Interviewer: The target is an OsmC family protein, with this sequence: MGHADSPTRRRPDTPQALRGTEPASGYGSGMADYRIETVRNGDRDWTARNDRGAEVRIAPADSEGSQPSFTPVELLLAALGGCGGLVVDRTARTVPHDELRITVDSVSRPEDDGRVGAVRVSYEIELPEGDTQAAEALERGIRMTHEKYCTVSRTVEHGARVEALGPDGTVLFMGG

The starting design is a 64-residue minibinder: SREELLEELFEKLAEEAEENGFDEEDIDFMLQQAEIAFFENPDEDIDDIIDEIIEDFLEVRNNI

Co-folded model of the target and the binder:
């Protein structure tokens, strides 16, 4: 109960910072909208957790650990697919979509200098032939997802500023 | 009176959506969803259709 944010995804004013020092940006003075803690299990093996008990294992693609894991890039892609599905669930509720699959692919080119250069989110479903109303509603929901409703998609498109704080709270990196 | 009821659905939904800060593009999409729900579920109370749609779009704005 005490750790639940308001139902809005907008960041409400909150009583205190979660860190011991204030960051240099104007973003860090309140309670976080989302918080993930990522801790080390061992070499090349990490677990990210939220405050609701969910966990994801993170390791390089060539990891041979006994537990399945995601790479960091795969988690970015999974966030896009999941966001698309959750938005469709709400904005196209009238369209049966139990069979909907969302595939997310990424590619990079040498000029991307190690960054993901492009991401493709593919919505795959067989709709009843001739049901133009269902097709139109679903297509509109998908378009609106990436234009307006999906925080993840919009964040990837517009970029969020990243800052990295050292153990004493010093800003060691600030993106732009 | 189905036509009158649909008109009432559209008017009430648009008014409530505006009160919740949704813009014209949101509202047009909500009206599309409401029309589909209205004809697919002829026994459903229009106030329930409105409440569900408002709740759905608030969830998207606030939690997704």
């Amino acid at each position: 109960m005490g750790h639940a944010d308001s139902p809005t995804r907008r960041r409400p004013d909150t009583p205190q910072a979660l860190r011991g020092t204030e960051p240099a940006s104007g973003y860090g003075s309140g309670m976080a909208d989302y918080r993930i803690e990522t801790v080390r299990n061992g070499d090349r093996d990490w677990t990210a957790r939220n405050d609701r008990g969910a966990e994801v294992r993170i390791a390089p693609a060539d990891s041979e650990g006994s537990q399945p894991s995601f790479t960091p890039v795969e988690l970015l892609l999974a966030a896009l697919g999941g966001c698309g599905g959750l938005v469709v669930d709400r904005t196209a509720r009238t369209v049966p979509h139990d069979e909907l699959r969302i595939t997310v692919d990424s590619v990079s080119r040498p000029e991307d200098d190690g960054r993901v250069g492009a991401v493709r989110v593919s919505y795959e479903i067989e709709l009843p032939e001739g049901d133009t109303q269902a097709a139109e509603a679903l297509e509109r929901g998908i378009r609106m997802t990436h234009e307006k409703y999906c925080t993840v998609s919009r964040t990837v498109e517009h970029g969020a500023r990243v800052e990295a704080l050292g153990p004493d709270g010093t800003v060691l990196f600030m993106g732009g | 009176s189905r036509e009158e009821l649909l008109e009432e659905l559209f008017e009430k939904l648009a008014e409530e959506a505006e009160e919740n800060g949704f813009d014209e593009e949101d509202i047009d999409f909500m009206l599309q969803q409401a029309e589909i729900a209205f004809f697919e579920n002829p026994d459903e109370d229009i106030d329930d259709i409105i409440d569900e749609i408002i709740e759905d779009f608030l969830e998207v704005r606030n939690n997704i």

Designer: Every structure and binding outcome here is a computational prediction, and none is measured in an assay.

Interviewer: What happens with Q32E and N62D in the binder?

Designer: Predicted binding is weaker than for the start. On the binder's helix 2, position 32 trades a hydrogen bond to target R140 for a salt bridge, but binder D28 loses its own bridge to R140. The two acids may compete for one arginine. Position 62 has no lasting contact either way.

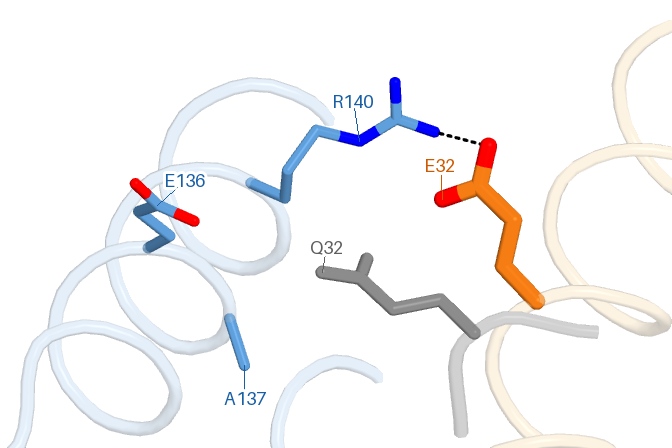
Q32E beside target E136, A137 and R140, with the old side chain gray, the new one orange and target residues blue. Each close-up shows one of several predicted models, with close polar atoms joined by dashes; the text goes by what most predictions agree on, which may be fewer bonds.

Interviewer: What about E40Y with E52Q?

Designer: Predicted binding is stronger, and this mutant becomes the running best. Binder E40 has no stable partner, whereas tyrosine can donate a hydrogen bond and reaches target D131. On helix 3, Q52 still rests against target R93 but gives up the salt bridge. Neither change can be credited separately.

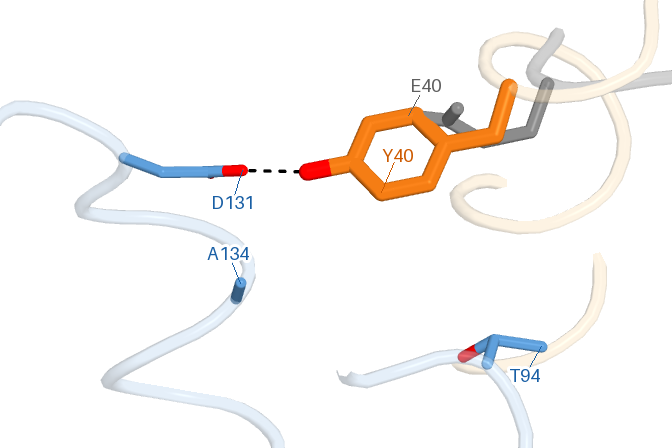
E40Y with target T94, D131 and A134.

Interviewer: How do E25K, F29Y and E59Y fare?

Designer: They weaken predicted binding. Lysine at 25 pairs with target E147, replacing a like-charge contact, but forfeits the bridge to target K148. Binder Y29 hydrogen-bonds to the backbone of target T91 and A137 while losing M144 and Y149, and binder Y59 stays against target R90. The new polar contacts may not repay the lost packing.

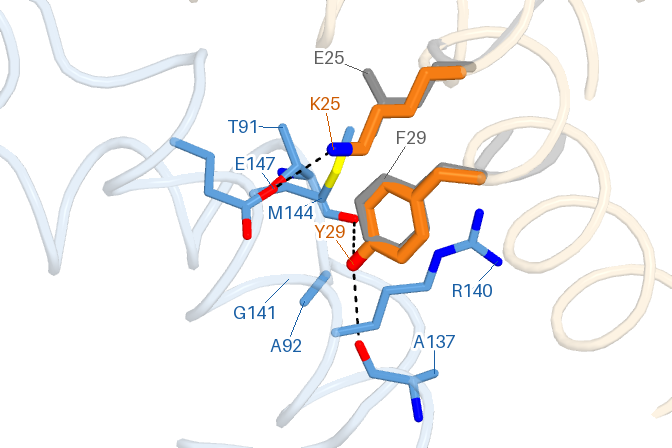
F29Y and E25K with target T91, A137, M144 and E147.

Interviewer: And E25R with I64R?

Designer: Predicted binding is weaker again. Binder R25 also swaps target K148 for E147. At the binder's tail, R64 leaves target L86 for T151 and a backbone hydrogen bond to target Y34. Its charge lies near target R154, so repulsion may contribute.

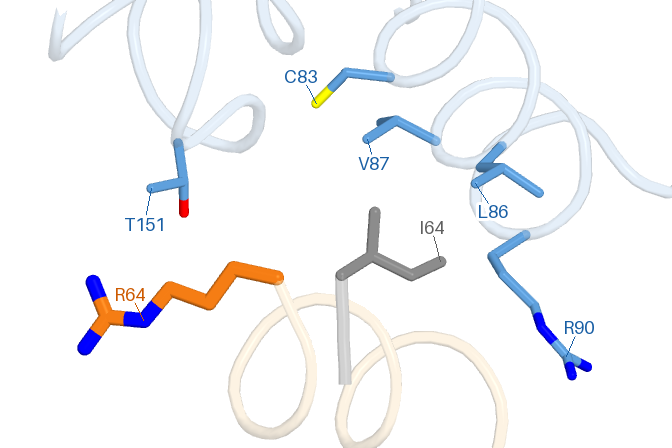
I64R with target L86, V87 and T151.

Interviewer: What does Q33Y do alone?

Designer: It makes predicted binding weaker. The glutamine hydrogen-bonds to target T94 and the backbone of T91. Tyrosine keeps the packing against target T91 and A92 but exchanges those bonds for a bond to the R90 backbone, apparently a poor trade in these surroundings.

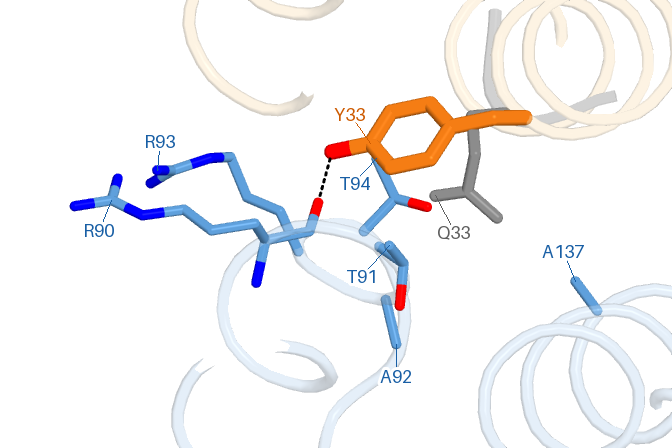
Q33Y with target R90, T91, A92 and T94.

Interviewer: And F39R?

Designer: This mutant has stronger predicted binding and is the new running best. Phenylalanine makes no lasting contact, while arginine forms a salt bridge with D131 in a target loop. Binder Y40 now packs against that aspartate too, and binder I36 reaches target V95. Complementing the charge plausibly settles this end of helix 2.

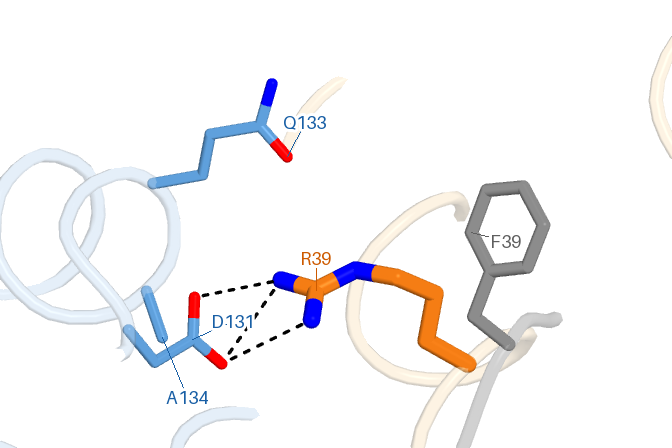
F39R with target D131, Q133 and A134.

Interviewer: What comes of Q32N, I36L and F57L?

Designer: Predicted binding is much weaker. The shorter N32 loses the hydrogen bond to target R140, L36 loses target V95, and L57 keeps target Y149 but not T91. Each change looks conservative, yet together they suggest that reach and shape matter as well as chemical class.

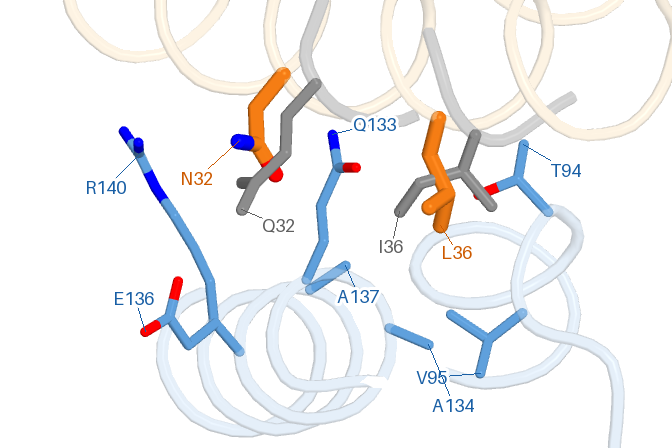
I36L and Q32N with target V95, A134, A137 and R140.

Interviewer: How about F29L, D56F and E59D?

Designer: The combination is predicted to bind more weakly. Binder F56 lies against target R90 and R93 but cannot make the aspartate's salt bridges, a likely cost. Binder D59 keeps a bridge to R90 without the packing, and L29 no longer touches target Y149.

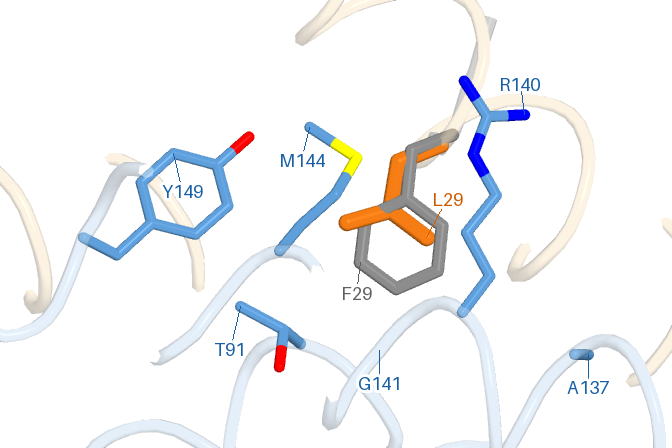
F29L with target T91, G141, M144 and Y149.

Interviewer: And A37S, R39Y and F57H?

Designer: Much weaker predicted binding follows. Tyrosine at 39 drops the bridge to target D131, and the smaller, more polar H57 loses target T91. Binder S37 still touches target T94, but binder Q33 stops hydrogen-bonding to it. Any of these losses could contribute.

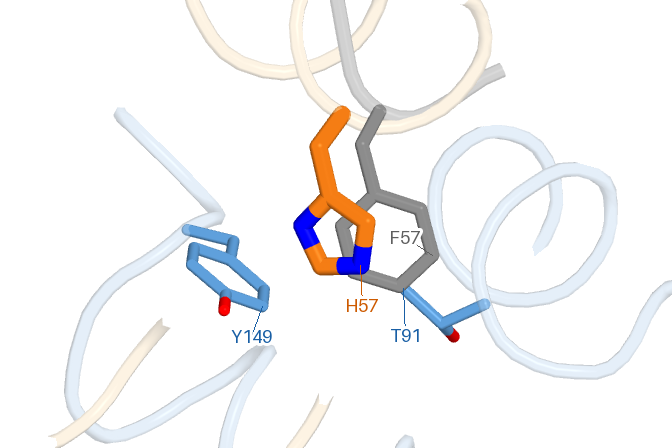
F57H with target T91 and Y149.

Interviewer: What about R39Y, Y40E and I50V?

Designer: Predicted binding weakens. Both 39 and 40 lose their hold on target D131, and E40 also leaves target P96, only grazing T94. Position 50 has no stable target contact before or after, so losing the grip on the target loops seems the likelier cause.

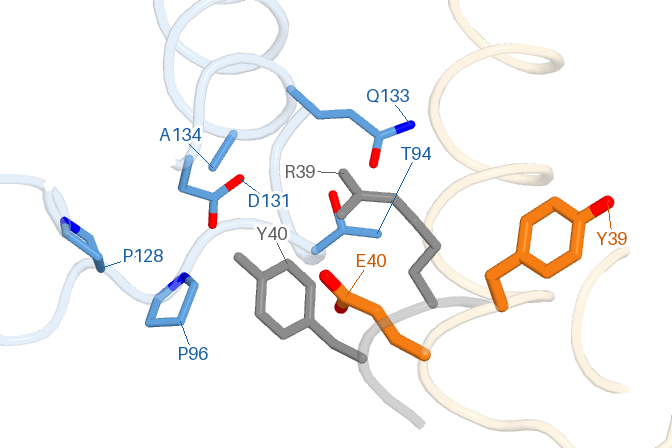
Y40E and R39Y with target T94, P96 and D131.

Interviewer: How does the mutant with F29L, Q33Y and A37G do?

Designer: Predicted binding is stronger, and all three changes carry forward into the running best. Binder Y33 nestles among target T91, A92, V95 and A137 and hydrogen-bonds to the A137 backbone. Binder L29 withdraws from target T91 and Y149 but keeps R140, G141 and M144. Binder G37 only brushes target T94, which binder I53 now meets.

Interviewer: Why does Q33Y behave differently here?

Designer: Smaller neighbours at 29 and 37 may give the ring room to settle toward target A137. That is an inference, since the changes arrive together, but it is a reason to judge a side chain with its neighbours.

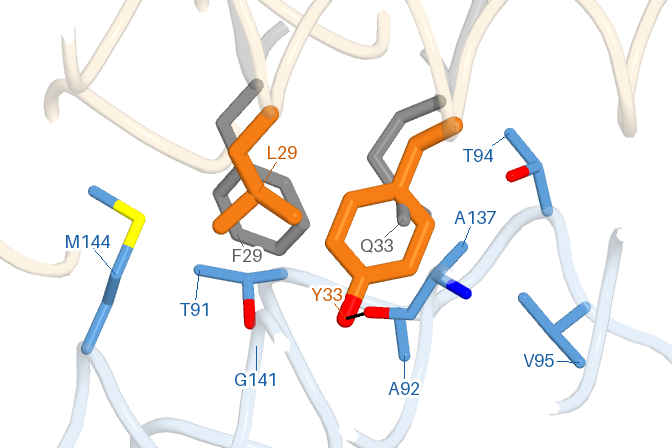
Q33Y and F29L with target T91, V95, A137 and M144.

Interviewer: What happens with Y40F, R61Q and N62T?

Designer: Predicted binding is far weaker. Without the hydroxyl, F40 cannot hydrogen-bond to target D131, and it also loses target P96 and P128. Positions 61 and 62 make no lasting target contact, which points to the hydroxyl without isolating it.

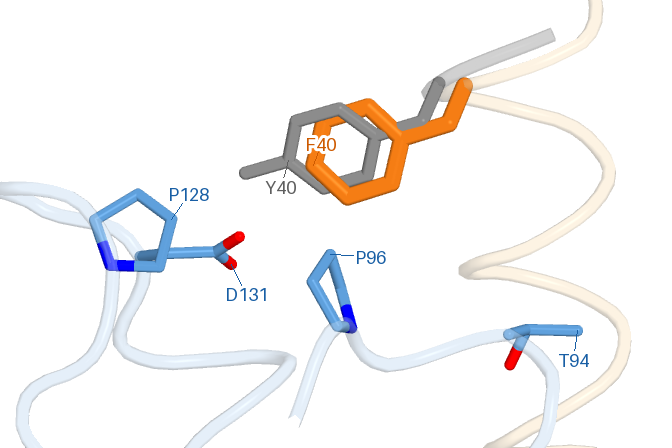
Y40F with target P96, P128 and D131.

Interviewer: And E25K, E35Q and N62I?

Designer: These give weaker predicted binding. Binder K25 stays on target M144 and removes the like-charge contact with E147, but forms no bridge. Binder Q35 loses the glutamate's hydrogen bond to target Q133, a possible cost, while position 62 remains without a partner.

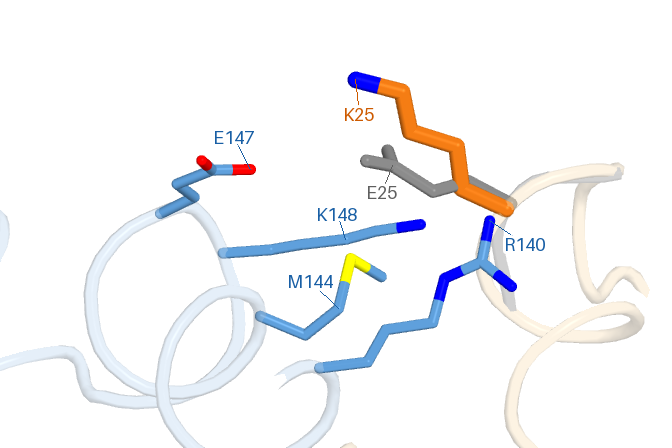
E25K with target M144, E147 and K148.

Interviewer: What does Y40E do by itself?

Designer: It greatly weakens predicted binding. The ring's packing on target P96, P128 and D131 disappears, along with its hydrogen bond, and a negative charge now sits beside that aspartate. This isolates the importance of position 40, though it cannot separate lost contact from repulsion.

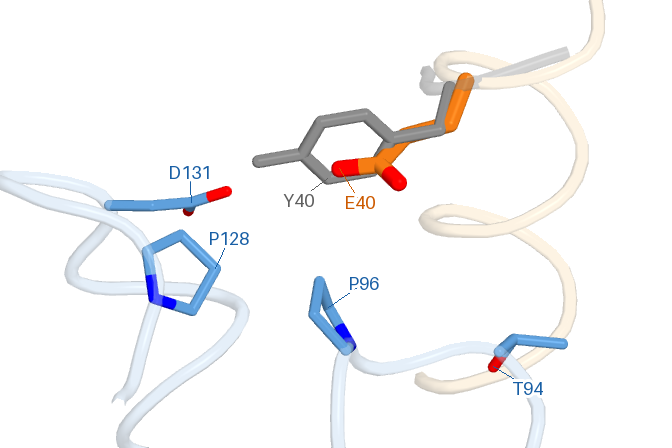
Y40E with target P96, P128 and D131.

Interviewer: How about E35S with V60S?

Designer: The prediction is much weaker binding. On helix 3, valine fits among target V87, R90, T91 and Y149, whereas serine retains only Y149. Binder S35 keeps the hydrogen bond to target Q133 without the packing, and binder D56 loses its bridge to target R90. Removing the nonpolar contact at 60 is probably a large part of the cost.

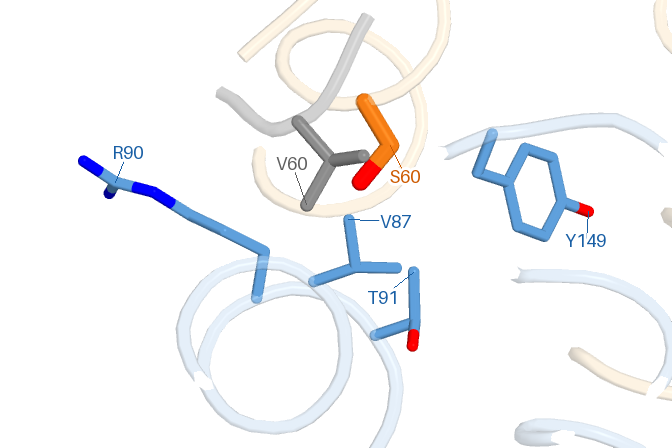
V60S with target V87, R90, T91 and Y149.

Interviewer: And Y33L with Y40T?

Designer: Here too, predicted binding is far weaker. Leucine retains target T91 and A92 but reaches neither V95 nor A137, and it has no hydroxyl to offer the A137 backbone. Threonine at 40 finds no stable partner. Both sites appear to reward tyrosine's length and polar tip.

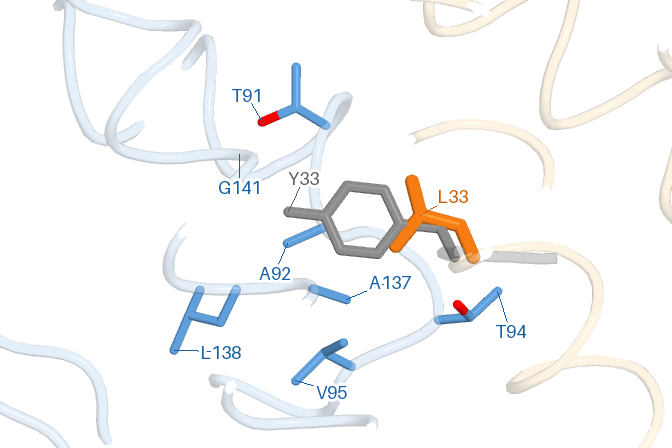
Y33L with target T91, A92, V95 and A137.

Interviewer: What comes of D26E and D56N?

Designer: Predicted binding is about the same, so the running best stays. Binder E26 keeps its bonds to target K148 and Y149 and adds packing on both and on M144. Binder N56 replaces the bridges to target R90 and R93 with a hydrogen bond to R90. A gain may offset a loss, or neither may matter much.

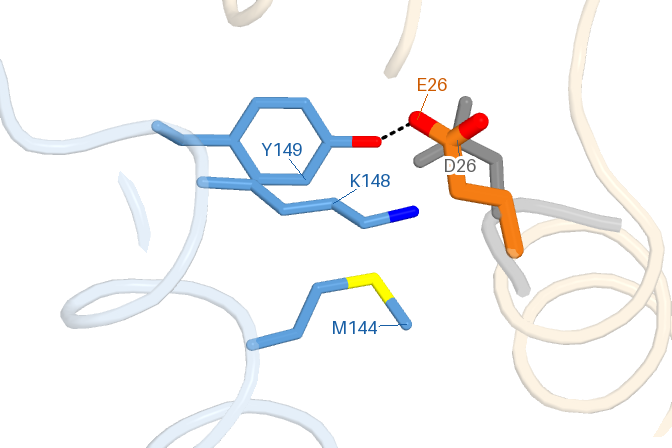
D26E with target M144, K148 and Y149.

Interviewer: How do I36M and F57W fare?

Designer: They make predicted binding much weaker. Both keep their old partners, with M36 adding target Q133 and W57 adding target M144, while binder I53 leaves target T94. The contacts do not explain so large a drop.

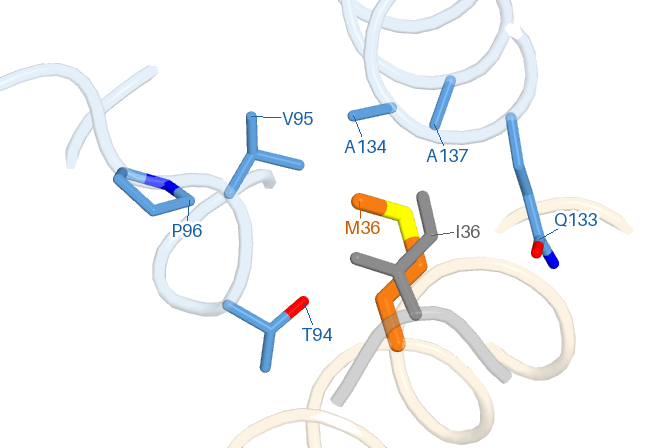
I36M with target V95, Q133 and A134.

Interviewer: And Y33H?

Designer: Predicted binding is weaker. Histidine preserves the hydrogen bonds and most of the packing but falls short of target V95. Binder I53 and V60 also lose target T94 and T91, respectively. Despite some new contacts elsewhere, the longer ring seems to fill this site better.

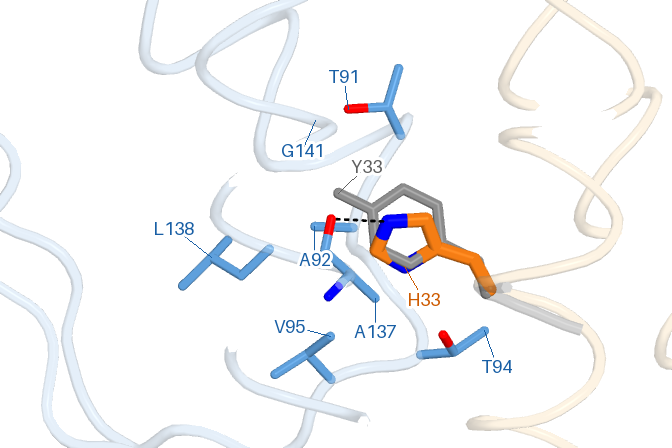
Y33H with target T91, A92, V95 and A137.

Interviewer: Which design is best overall?

Designer: The one carrying F29L, Q33Y, A37G, F39R, E40Y and E52Q. Its predicted binding is much stronger than the start's, and its interface is modelled with confidence.

Its sequence is: SREELLEELFEKLAEEAEENGFDEEDIDLMLQYAEIGFRYNPDEDIDDIIDQIIEDFLEVRNNI

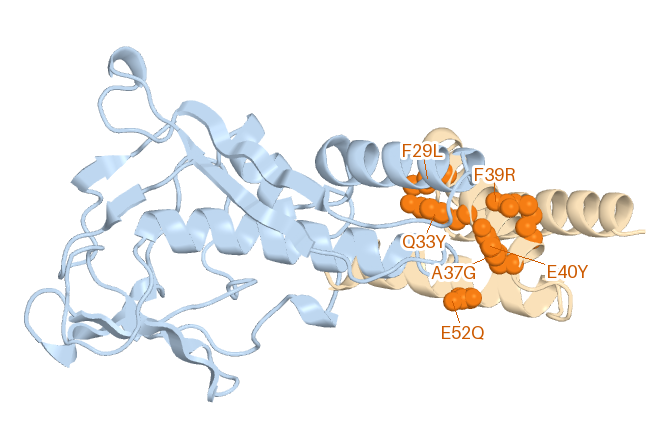
The whole final complex, with the target pale blue, the binder pale orange and side chains that differ from the start as orange spheres.

Interviewer: So what does this target want from a binder?

Designer: The predictions favor a helix 2 that grips target D131, with arginine at 39 supplying a salt bridge and tyrosine at 40 a hydrogen bond and packing against target P96 and P128. They favor tyrosine at 33, reaching target V95 and A137, when leucine at 29 and glycine at 37 accompany it. Isoleucine at 36, phenylalanine at 57 and valine at 60 provide the preferred nonpolar fit, though that evidence comes from combined changes. Around them, binder acids at 23, 26, 28 and 56 face target K148, R140, R90 and R93, with D26E and D56N tolerated as a pair.

Interviewer: And what should a design avoid?

Designer: The predictions most clearly disfavor an acid at 40, beside target D131. They also go against mutants that remove the hydroxyl at 40 or the charge at 39, shorten the fitted tyrosine at 33, put serine at 60, make 25 or 64 positive, or make 57 smaller or larger. What they favor is side chains that fit both the target and their neighbours, since an added contact or salt bridge does not by itself ensure stronger predicted binding.